# Design review: a nanobody against a Clostridium DUF2442 domain-containing protein

Target, DUF2442 domain-containing protein (possibly one domain of it): MVKEVIPKDDYILQLKLNTKEKILFDVKPYLNIGDFIILKDLKEFENFIADEGGVCWNCGVSLSWDTILK

Starting nanobody, numbered sequentially along the chain: EVQLVESGGGLVQAGGSLRLSCAASGFTYEILAMTWYRQAPGKEREWVAAILNSGRTVYADSVKGRFTISRDNSKNTVYLQMNSLKPEDTAVYYCNVKERVRPFKPNSYWGQGTQVTVSS

Here is the predicted structure of the unmutated complex.
Amino acid sequence: MVKEVIPKDDYILQLKLNTKEKILFDVKPYLNIGDFIILKDLKEFENFIADEGGVCWNCGVSLSWDTILK
Amino acid sequence: EVQLVESGGGLVQAGGSLRLSCAASGFTYEILAMTWYRQAPGKEREWVAAILNSGRTVYADSVKGRFTISRDNSKNTVYLQMNSLKPEDTAVYYCNVKERVRPFKPNSYWGQGTQVTVSS
């Protein structure tokens, strides 16, 4: 279970799990796909929430935990 | 229920202008983004421009300086002003709206499209 998501430099998300493990996820492969291009703007990249389903950015794109933690 | 109605397409000579409209209705929740896409025959759908809830606008490089996206928040209507049109802008233009029903997986809605044809 992901407890915390922290945006890092170079479009990286750091995930902190309930086990205290840290995982880095690279969003760059998505930045040329549809509305994900909006996230190239770092203000939009940092503007998200996370819940039980995954990460959802305020511009309306999302990635599931299944995708992120693959 | 949710409806997106595109209008403003047509036939225009190269160098001309058109203004597309997308009127959105039937939404219960906050609209996050309104986006224009286009698809020419035999090609994949191409992202063109978006306007975010904040008012920020983003454009594909191929249309920067020629197209302007705007929104009337009181009507949930987005516009695409297309100037200096070229034959390669010929496509069916689609409106897309993202609605925040839940934080994860906002609902995405598509209109039926409006044809833009630019003759040389």

All structures and binding effects here are computed predictions, not experimental measurements.

## 1. p.Ala50Phe and p.Pro106Arg

Nanobody Ala50 in CDR2 grazes target Ile38, and Pro106 in CDR3 rests on target Cys56 and Gly60. The mutant ranks worse than its parent, the starting design. It cannot be placed reliably on the target; either larger side chain may crowd the interface.

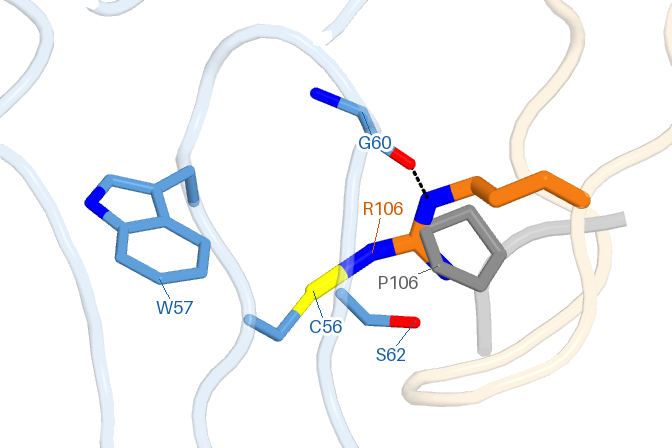
p.Pro106Arg beside target Cys56, Trp57, Gly60 and Ser62, with the old side chain gray, the new one orange and target residues blue. Throughout, dashed lines are the polar contacts of just the one model drawn; the text goes by what most predictions agree on, which may be fewer bonds.

## 2. p.Thr35Arg, p.Leu52Arg and p.Val58Pro

CDR1 Thr35 brushes target Asp35. In CDR2, Leu52 lies against target Ile38, Glu44 and Cys59, while Val58 just reaches Ile38. Predicted affinity is lower. The binding geometry is uncertain, but arginine may fit poorly despite the nearby acids, or proline may distort the strand.

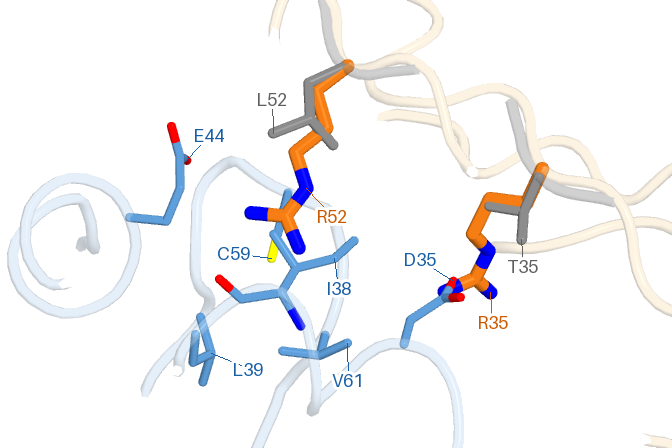
p.Leu52Arg and p.Thr35Arg, overlaid on the parent's pose, near target Asp35, Ile38, Glu44 and Cys59.

## 3. p.Thr35Asp and p.Lys98Thr

Nanobody Thr35 lightly contacts target Asp35, while CDR3 Lys98 forms a salt bridge with that acid and touches target Gly60. This pair scores below the parent. No dependable pose emerges, though removing a positive charge and adding a negative one beside an aspartate is probably unfavorable.

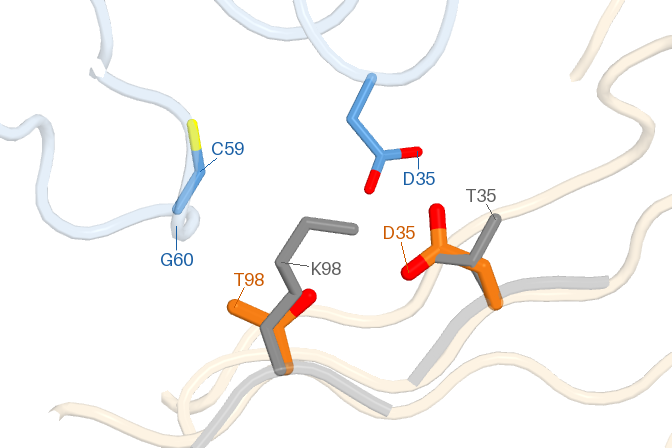
p.Lys98Thr and p.Thr35Asp, overlaid on the parent's pose, with target Asp35, Cys59 and Gly60.

## 4. p.Arg56Leu

Arg56 in CDR2 forms salt bridges with target Asp41 and Glu44. The mutant ranks about level with the parent, which is retained. Leucine rests against Glu44, and target Asp35 trades a hydrogen bond from nanobody Tyr37 for one from Thr35. These salt bridges appear dispensable here.

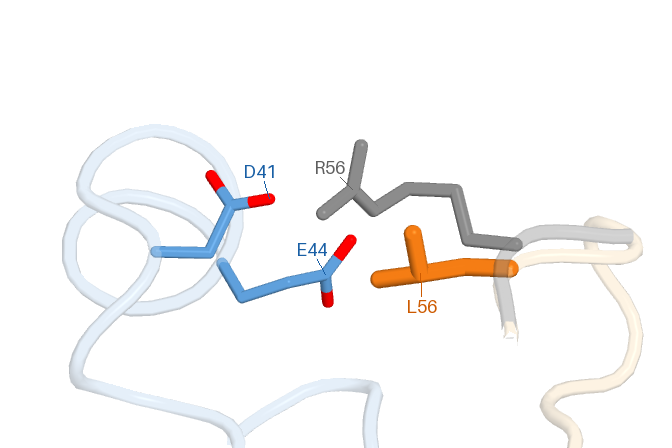
p.Arg56Leu with target Asp41 and Glu44.

## 5. p.Thr35Tyr, p.Arg56His and p.Lys98Arg

Nanobody Thr35 and Lys98 both meet target Asp35, and Arg56 pairs with target Asp41 and Glu44. The replacements are predicted to impair binding. The complex is too uncertain to assign contacts, although extra bulk around Asp35 is a plausible cause.

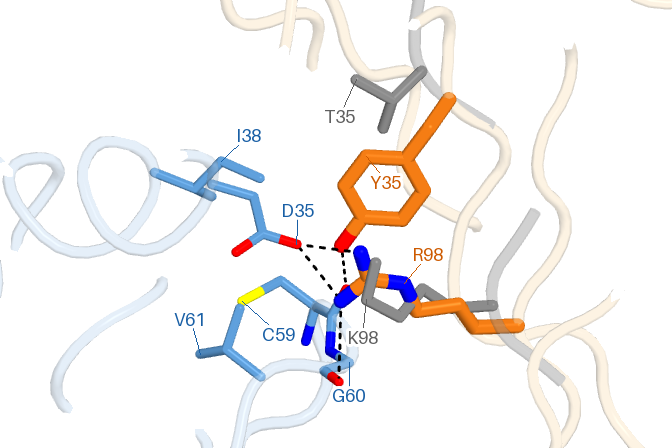
p.Lys98Arg and p.Thr35Tyr near target Asp35, Ile38, Cys59 and Gly60.

## 6. p.Pro106Leu

Nanobody Pro106, over target Cys56 and Gly60, is now replaced alone. The mutant ranks worse and has no well-defined placement. Leucine may be too long for this spot against the target backbone.

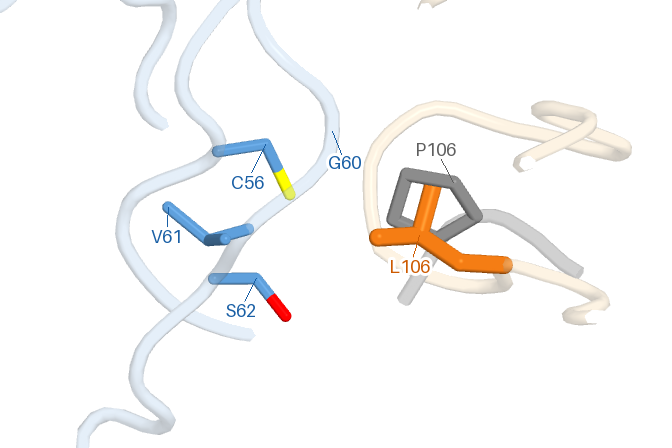
p.Pro106Leu with target Cys56, Gly60, Val61 and Ser62.

## 7. p.Leu32Ser

Leu32 in CDR1 leans on target Gly60. With serine, predicted affinity is lower. The new contacts are unresolved, but a small polar side chain probably gives up useful nonpolar packing.

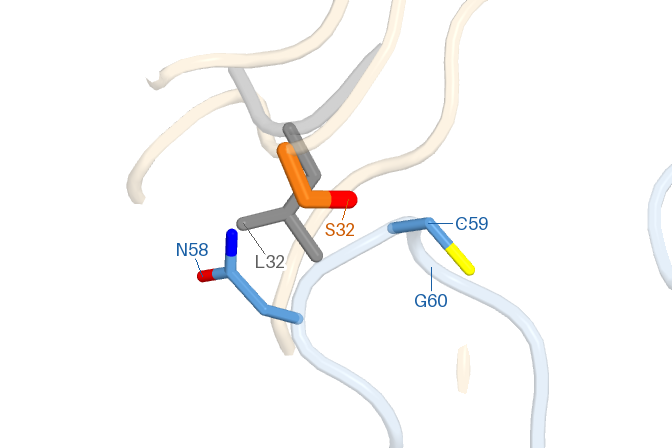
p.Leu32Ser beside target Asn58, Cys59 and Gly60.

## 8. p.Leu32Ile, p.Leu52Val and p.Pro106Val

Nanobody Leu32 contacts target Gly60, Leu52 meets target Ile38, Glu44 and Cys59, and Pro106 covers target Cys56 and Gly60. The mutant scores far above the starting design and becomes the parent.

Ile32 only skims target Asn58 to Gly60, Val52 keeps Ile38 and Glu44, and Val106 grazes Gly60. Nanobody Val58 settles onto target Ile37 and Ile38, Lys98 shifts its packing from Gly60 to Asp35, and CDR3 Phe104 loses target Gly53 and Leu63. Compact, beta-branched side chains may seat the nanobody better, though the three effects are not separated here.

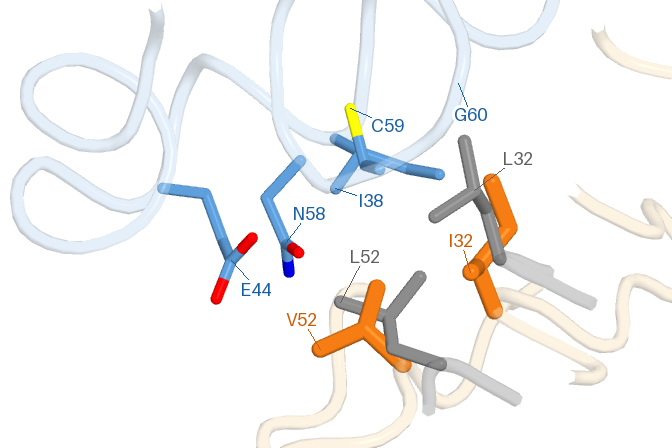
p.Leu52Val and p.Leu32Ile with target Ile38, Glu44 and Asn58 to Gly60.

## 9. p.Arg56Lys and p.Pro103Tyr

Nanobody Arg56 bridges to target Asp41 and Glu44 and lies along Lys43; CDR3 Pro103 contacts target Ile49. Predicted affinity is far lower, and the pose is unreliable. Since position 56 tolerated leucine earlier, the tyrosine is the likelier cause, perhaps by reshaping CDR3.

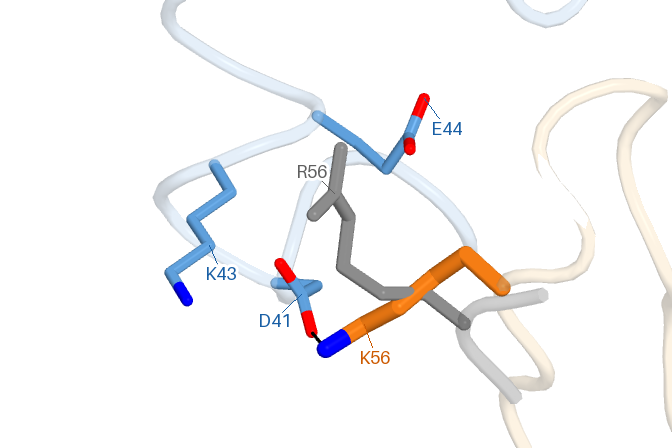
p.Arg56Lys beside target Asp41, Lys43 and Glu44.

## 10. p.Val52Ile

Nanobody Val52 sits against target Ile38 and Glu44. The mutant scores about the same, so valine stays. Isoleucine also reaches target Cys59, and framework Trp47 gains Ile38 while nanobody Val58 loses target Ile37. The extra carbon seems to fit without net benefit.

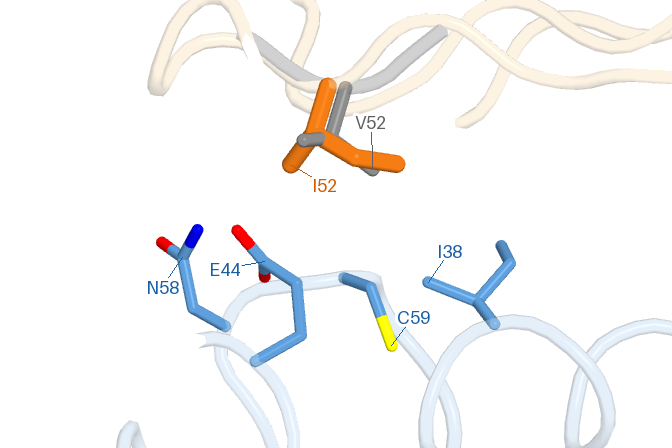
p.Val52Ile with target Ile38, Glu44, Asn58 and Cys59.

## 11. p.Ala33Thr

Ala33 in CDR1 makes only glancing contact with target Cys59. The mutant ranks far better and is carried forward. Threonine hydrogen-bonds to the Cys59 backbone, probably anchoring CDR1 in a way alanine's methyl group cannot. Nanobody Val52 and Lys98 gain packing against target Cys59 and Gly60 respectively, and Thr35 takes over Tyr37's hydrogen bond to the target Asp35 side chain.

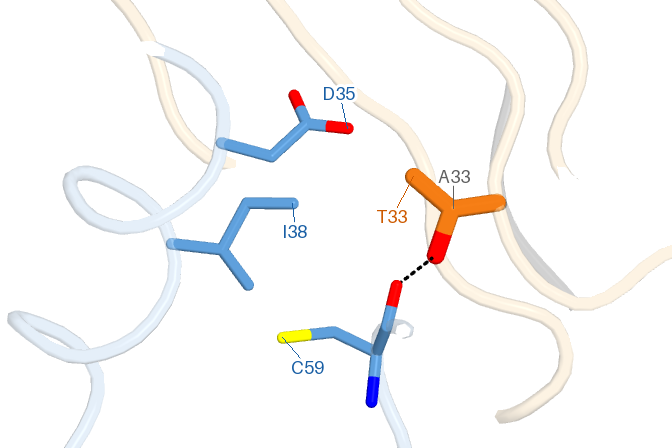
p.Ala33Thr near target Asp35, Ile38 and Cys59.

## 12. p.Thr33Ala and p.Phe104Tyr

Nanobody Thr33 bonds to the target Cys59 backbone, and Phe104 spreads over target Ile49, Asp51 and Gly54 to Cys56. The pair scores far below the parent. The backbone bond disappears, and Tyr104 retains Ile49, Asp51 and Cys56. Reversing the previous replacement could account for the drop, despite hydrogen bonds gained elsewhere to target Asp35 and Asn58.

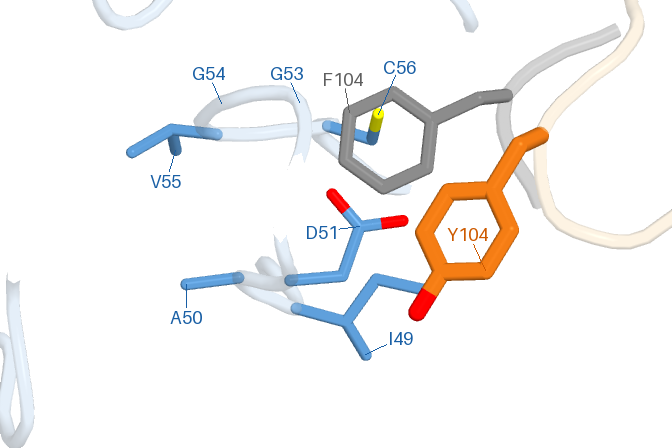
p.Phe104Tyr against target Ile49, Asp51 and Gly53 to Cys56.

## 13. p.Asn96Thr, p.Arg100Tyr and p.Phe104Asp

In CDR3, Asn96 brushes target Asp35, Arg100 hydrogen-bonds to the backbone of target Trp57 and Asn58, and Phe104 covers the patch around target Asp51. Together the replacements are predicted to impair binding severely. The nanobody shifts: Thr96 and Tyr100 hold no consistent contact, Asp104 scarcely reaches Asp51, and CDR2 Asn53 loses its bond to Asn58. Lost hydrogen bonds and repulsion between the aspartates may both contribute.

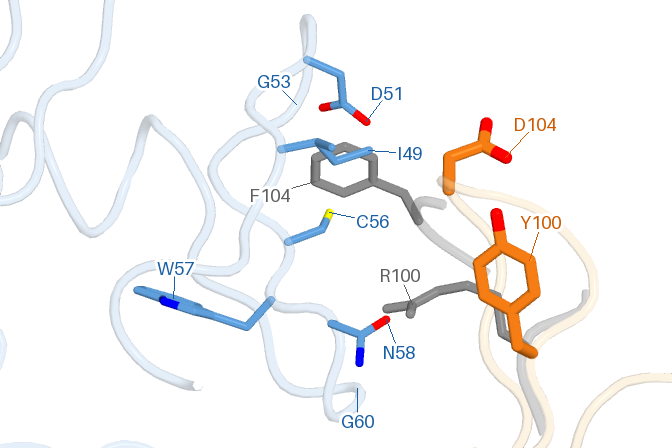
p.Phe104Asp and p.Arg100Tyr with target Ile49, Asp51, Trp57 and Asn58.

## 14. p.Val52Leu

Nanobody Val52 now touches target Ile38, Glu44 and Cys59. Restoring leucine ranks worse. The Cys59 contact goes, as do nanobody Asn53's bond to target Asn58 and Pro103's contact with target Ile49, while Arg56 approaches the like-charged target Lys43. Because isoleucine was tolerated, branching near the backbone probably matters more than size.

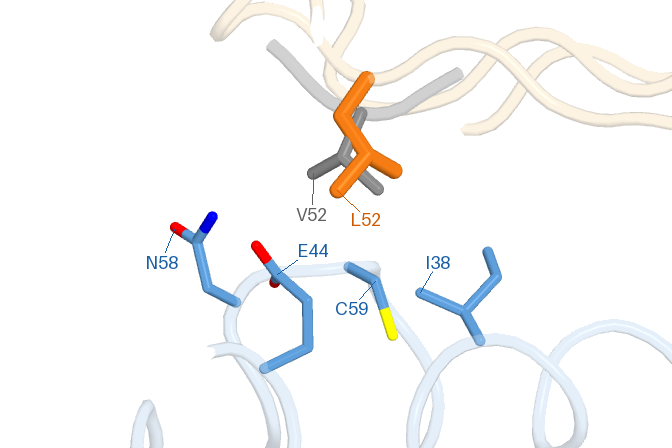
p.Val52Leu with target Ile38, Glu44, Asn58 and Cys59.

## 15. p.Val52Leu, p.Arg56Tyr and p.Phe104Tyr

Nanobody Val52 contacts target Ile38, Glu44 and Cys59, Arg56 pairs with target Asp41 and Glu44, and Phe104 lies over the target's Asp51 patch. Predicted affinity is lower. Leu52 keeps only Ile38, Tyr56 hydrogen-bonds to Asp41, and Tyr104 rests on target Ile49 to Asp51. The leucine, unfavorable alone, may be explanation enough.

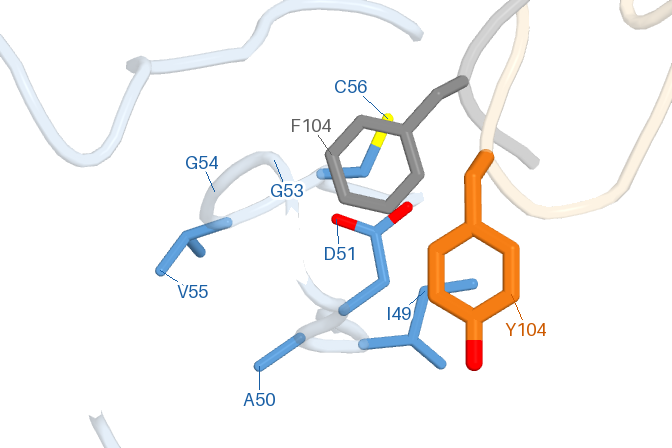
p.Phe104Tyr beside target Ile49 to Asp51 and Gly53 to Cys56.

## 16. p.Lys98Val and p.Phe104Pro

Nanobody Lys98 pairs with target Asp35 and touches Gly60, while Phe104 covers target Ile49, Asp51 and Gly54 to Cys56. The mutant ranks far worse, with no trustworthy model of the complex. Valine cannot form the salt bridge, and proline may bend CDR3 unfavorably.

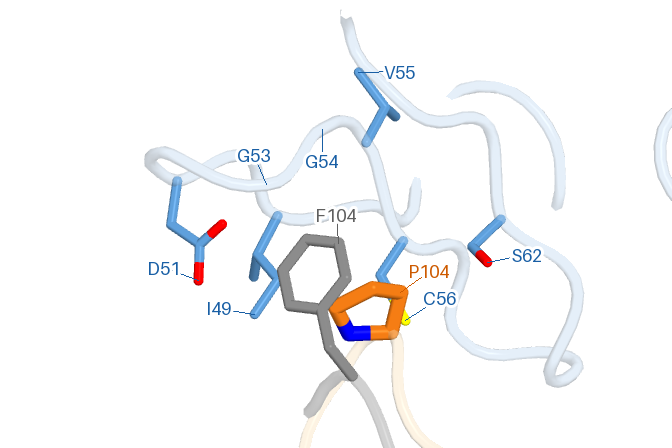
p.Phe104Pro, overlaid on the parent's pose, near target Ile49, Asp51, Cys56 and Ser62.

## 17. p.Ser54Thr and p.Phe104Ser

CDR2 Ser54 hydrogen-bonds to target Glu44, and nanobody Phe104 lays its ring across target Asp51 and its neighbors. The pair is predicted to improve binding and becomes the parent. Thr54 keeps the Glu44 bond, Ser104 exchanges broad packing for a hydrogen bond to Asp51, and nanobody Arg100 gains one to target Asn58. A small hydroxyl may suit the acid better than a ring does, but neither replacement is tested alone.

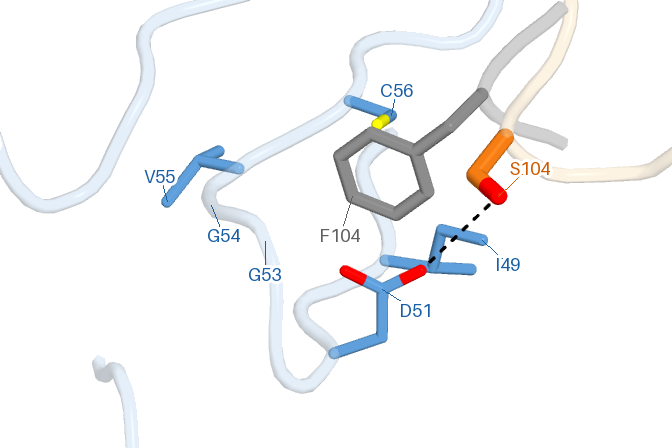
p.Phe104Ser with target Ile49, Asp51 and Gly53 to Cys56.

## 18. p.Ile32Met

Nanobody Ile32 lightly touches target Asn58, Cys59 and Gly60. The mutant scores far below the parent. Methionine presses more closely on Asn58 and Gly60, but nanobody Arg100 loses its packing and backbone bond at Asn58, and Val52 loses target Glu44. The longer side chain may displace more valuable contacts.

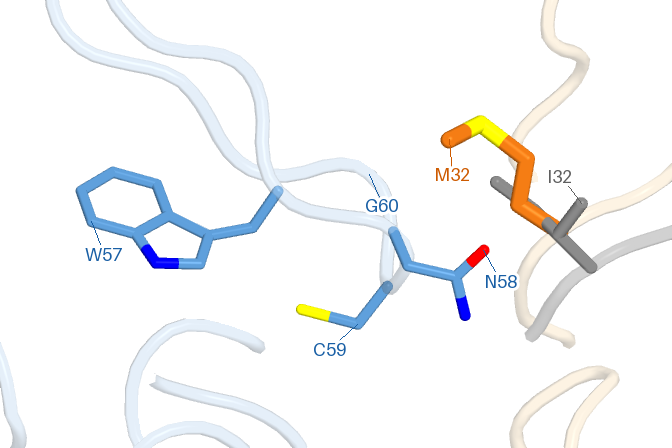
p.Ile32Met beside target Trp57 to Gly60.

## 19. p.Ala50Leu

Nanobody Ala50 now fits against target Ile38. Predicted affinity is far lower with leucine. No clear binding mode is found; there is probably little room for more than a methyl group, consistent with the earlier phenylalanine mutant.

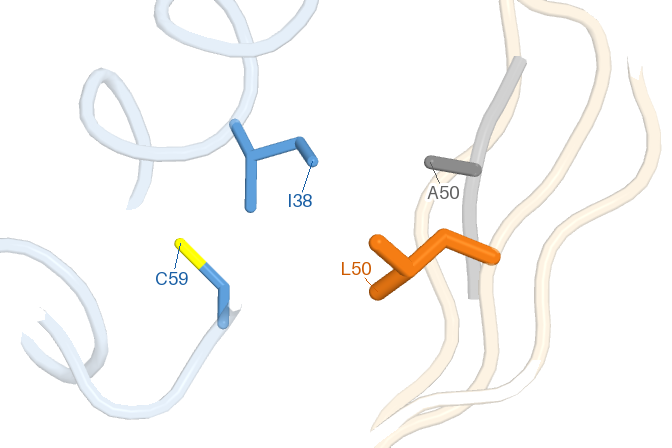
p.Ala50Leu with target Ile38 and Cys59.

## What the predictions favor

Mutant 17 is the best design and ranks far better than the start. It carries p.Leu32Ile, p.Ala33Thr, p.Leu52Val, p.Ser54Thr, p.Phe104Ser and p.Pro106Val, and its interface is modelled with confidence.

Final sequence: EVQLVESGGGLVQAGGSLRLSCAASGFTYEIITMTWYRQAPGKEREWVAAIVNTGRTVYADSVKGRFTISRDNSKNTVYLQMNSLKPEDTAVYYCNVKERVRPSKVNSYWGQGTQVTVSS

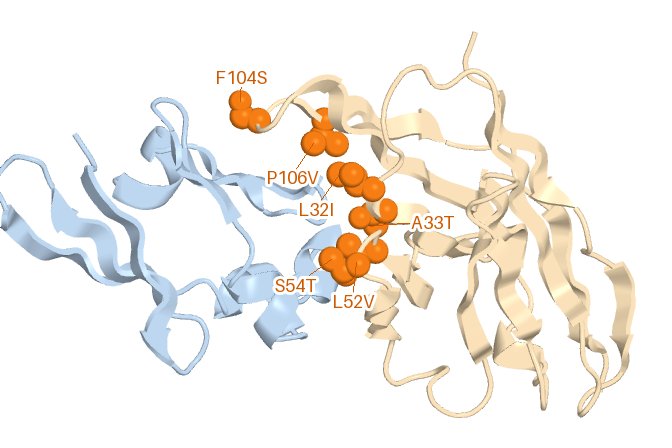
The final complex, with the target pale blue, the nanobody pale orange and side chains that differ from the start as orange spheres.

The predictions favor compact side chains and well-placed hydrogen bonds. The clearest single gain is nanobody Thr33, bonded to the target Cys59 backbone. Around it, they favor beta-branched residues: isoleucine at nanobody position 32, valine or isoleucine at 52, and valine at 106, the last tested only in combination. Nanobody Trp47, Ala50 and Val58 provide nonpolar cover for target Ile37 and Ile38.

The target's polar groups have matching partners. Target Asp35 is held by nanobody Thr35, Tyr37, Trp47 and the positive Lys98; target Asn58 by Asn53 and Arg100; and target Glu44 and Asp51 by the hydroxyls of Thr54 and Ser104. The salt bridges of nanobody Arg56 seem less important.

The predictions argue against bulk at nanobody position 50, leucine at 52 or 106, and serine or methionine at 32. Every mutant altering nanobody Thr35, Lys98 or Arg100 also ranks worse, though always alongside other replacements, so these are best kept until tested singly.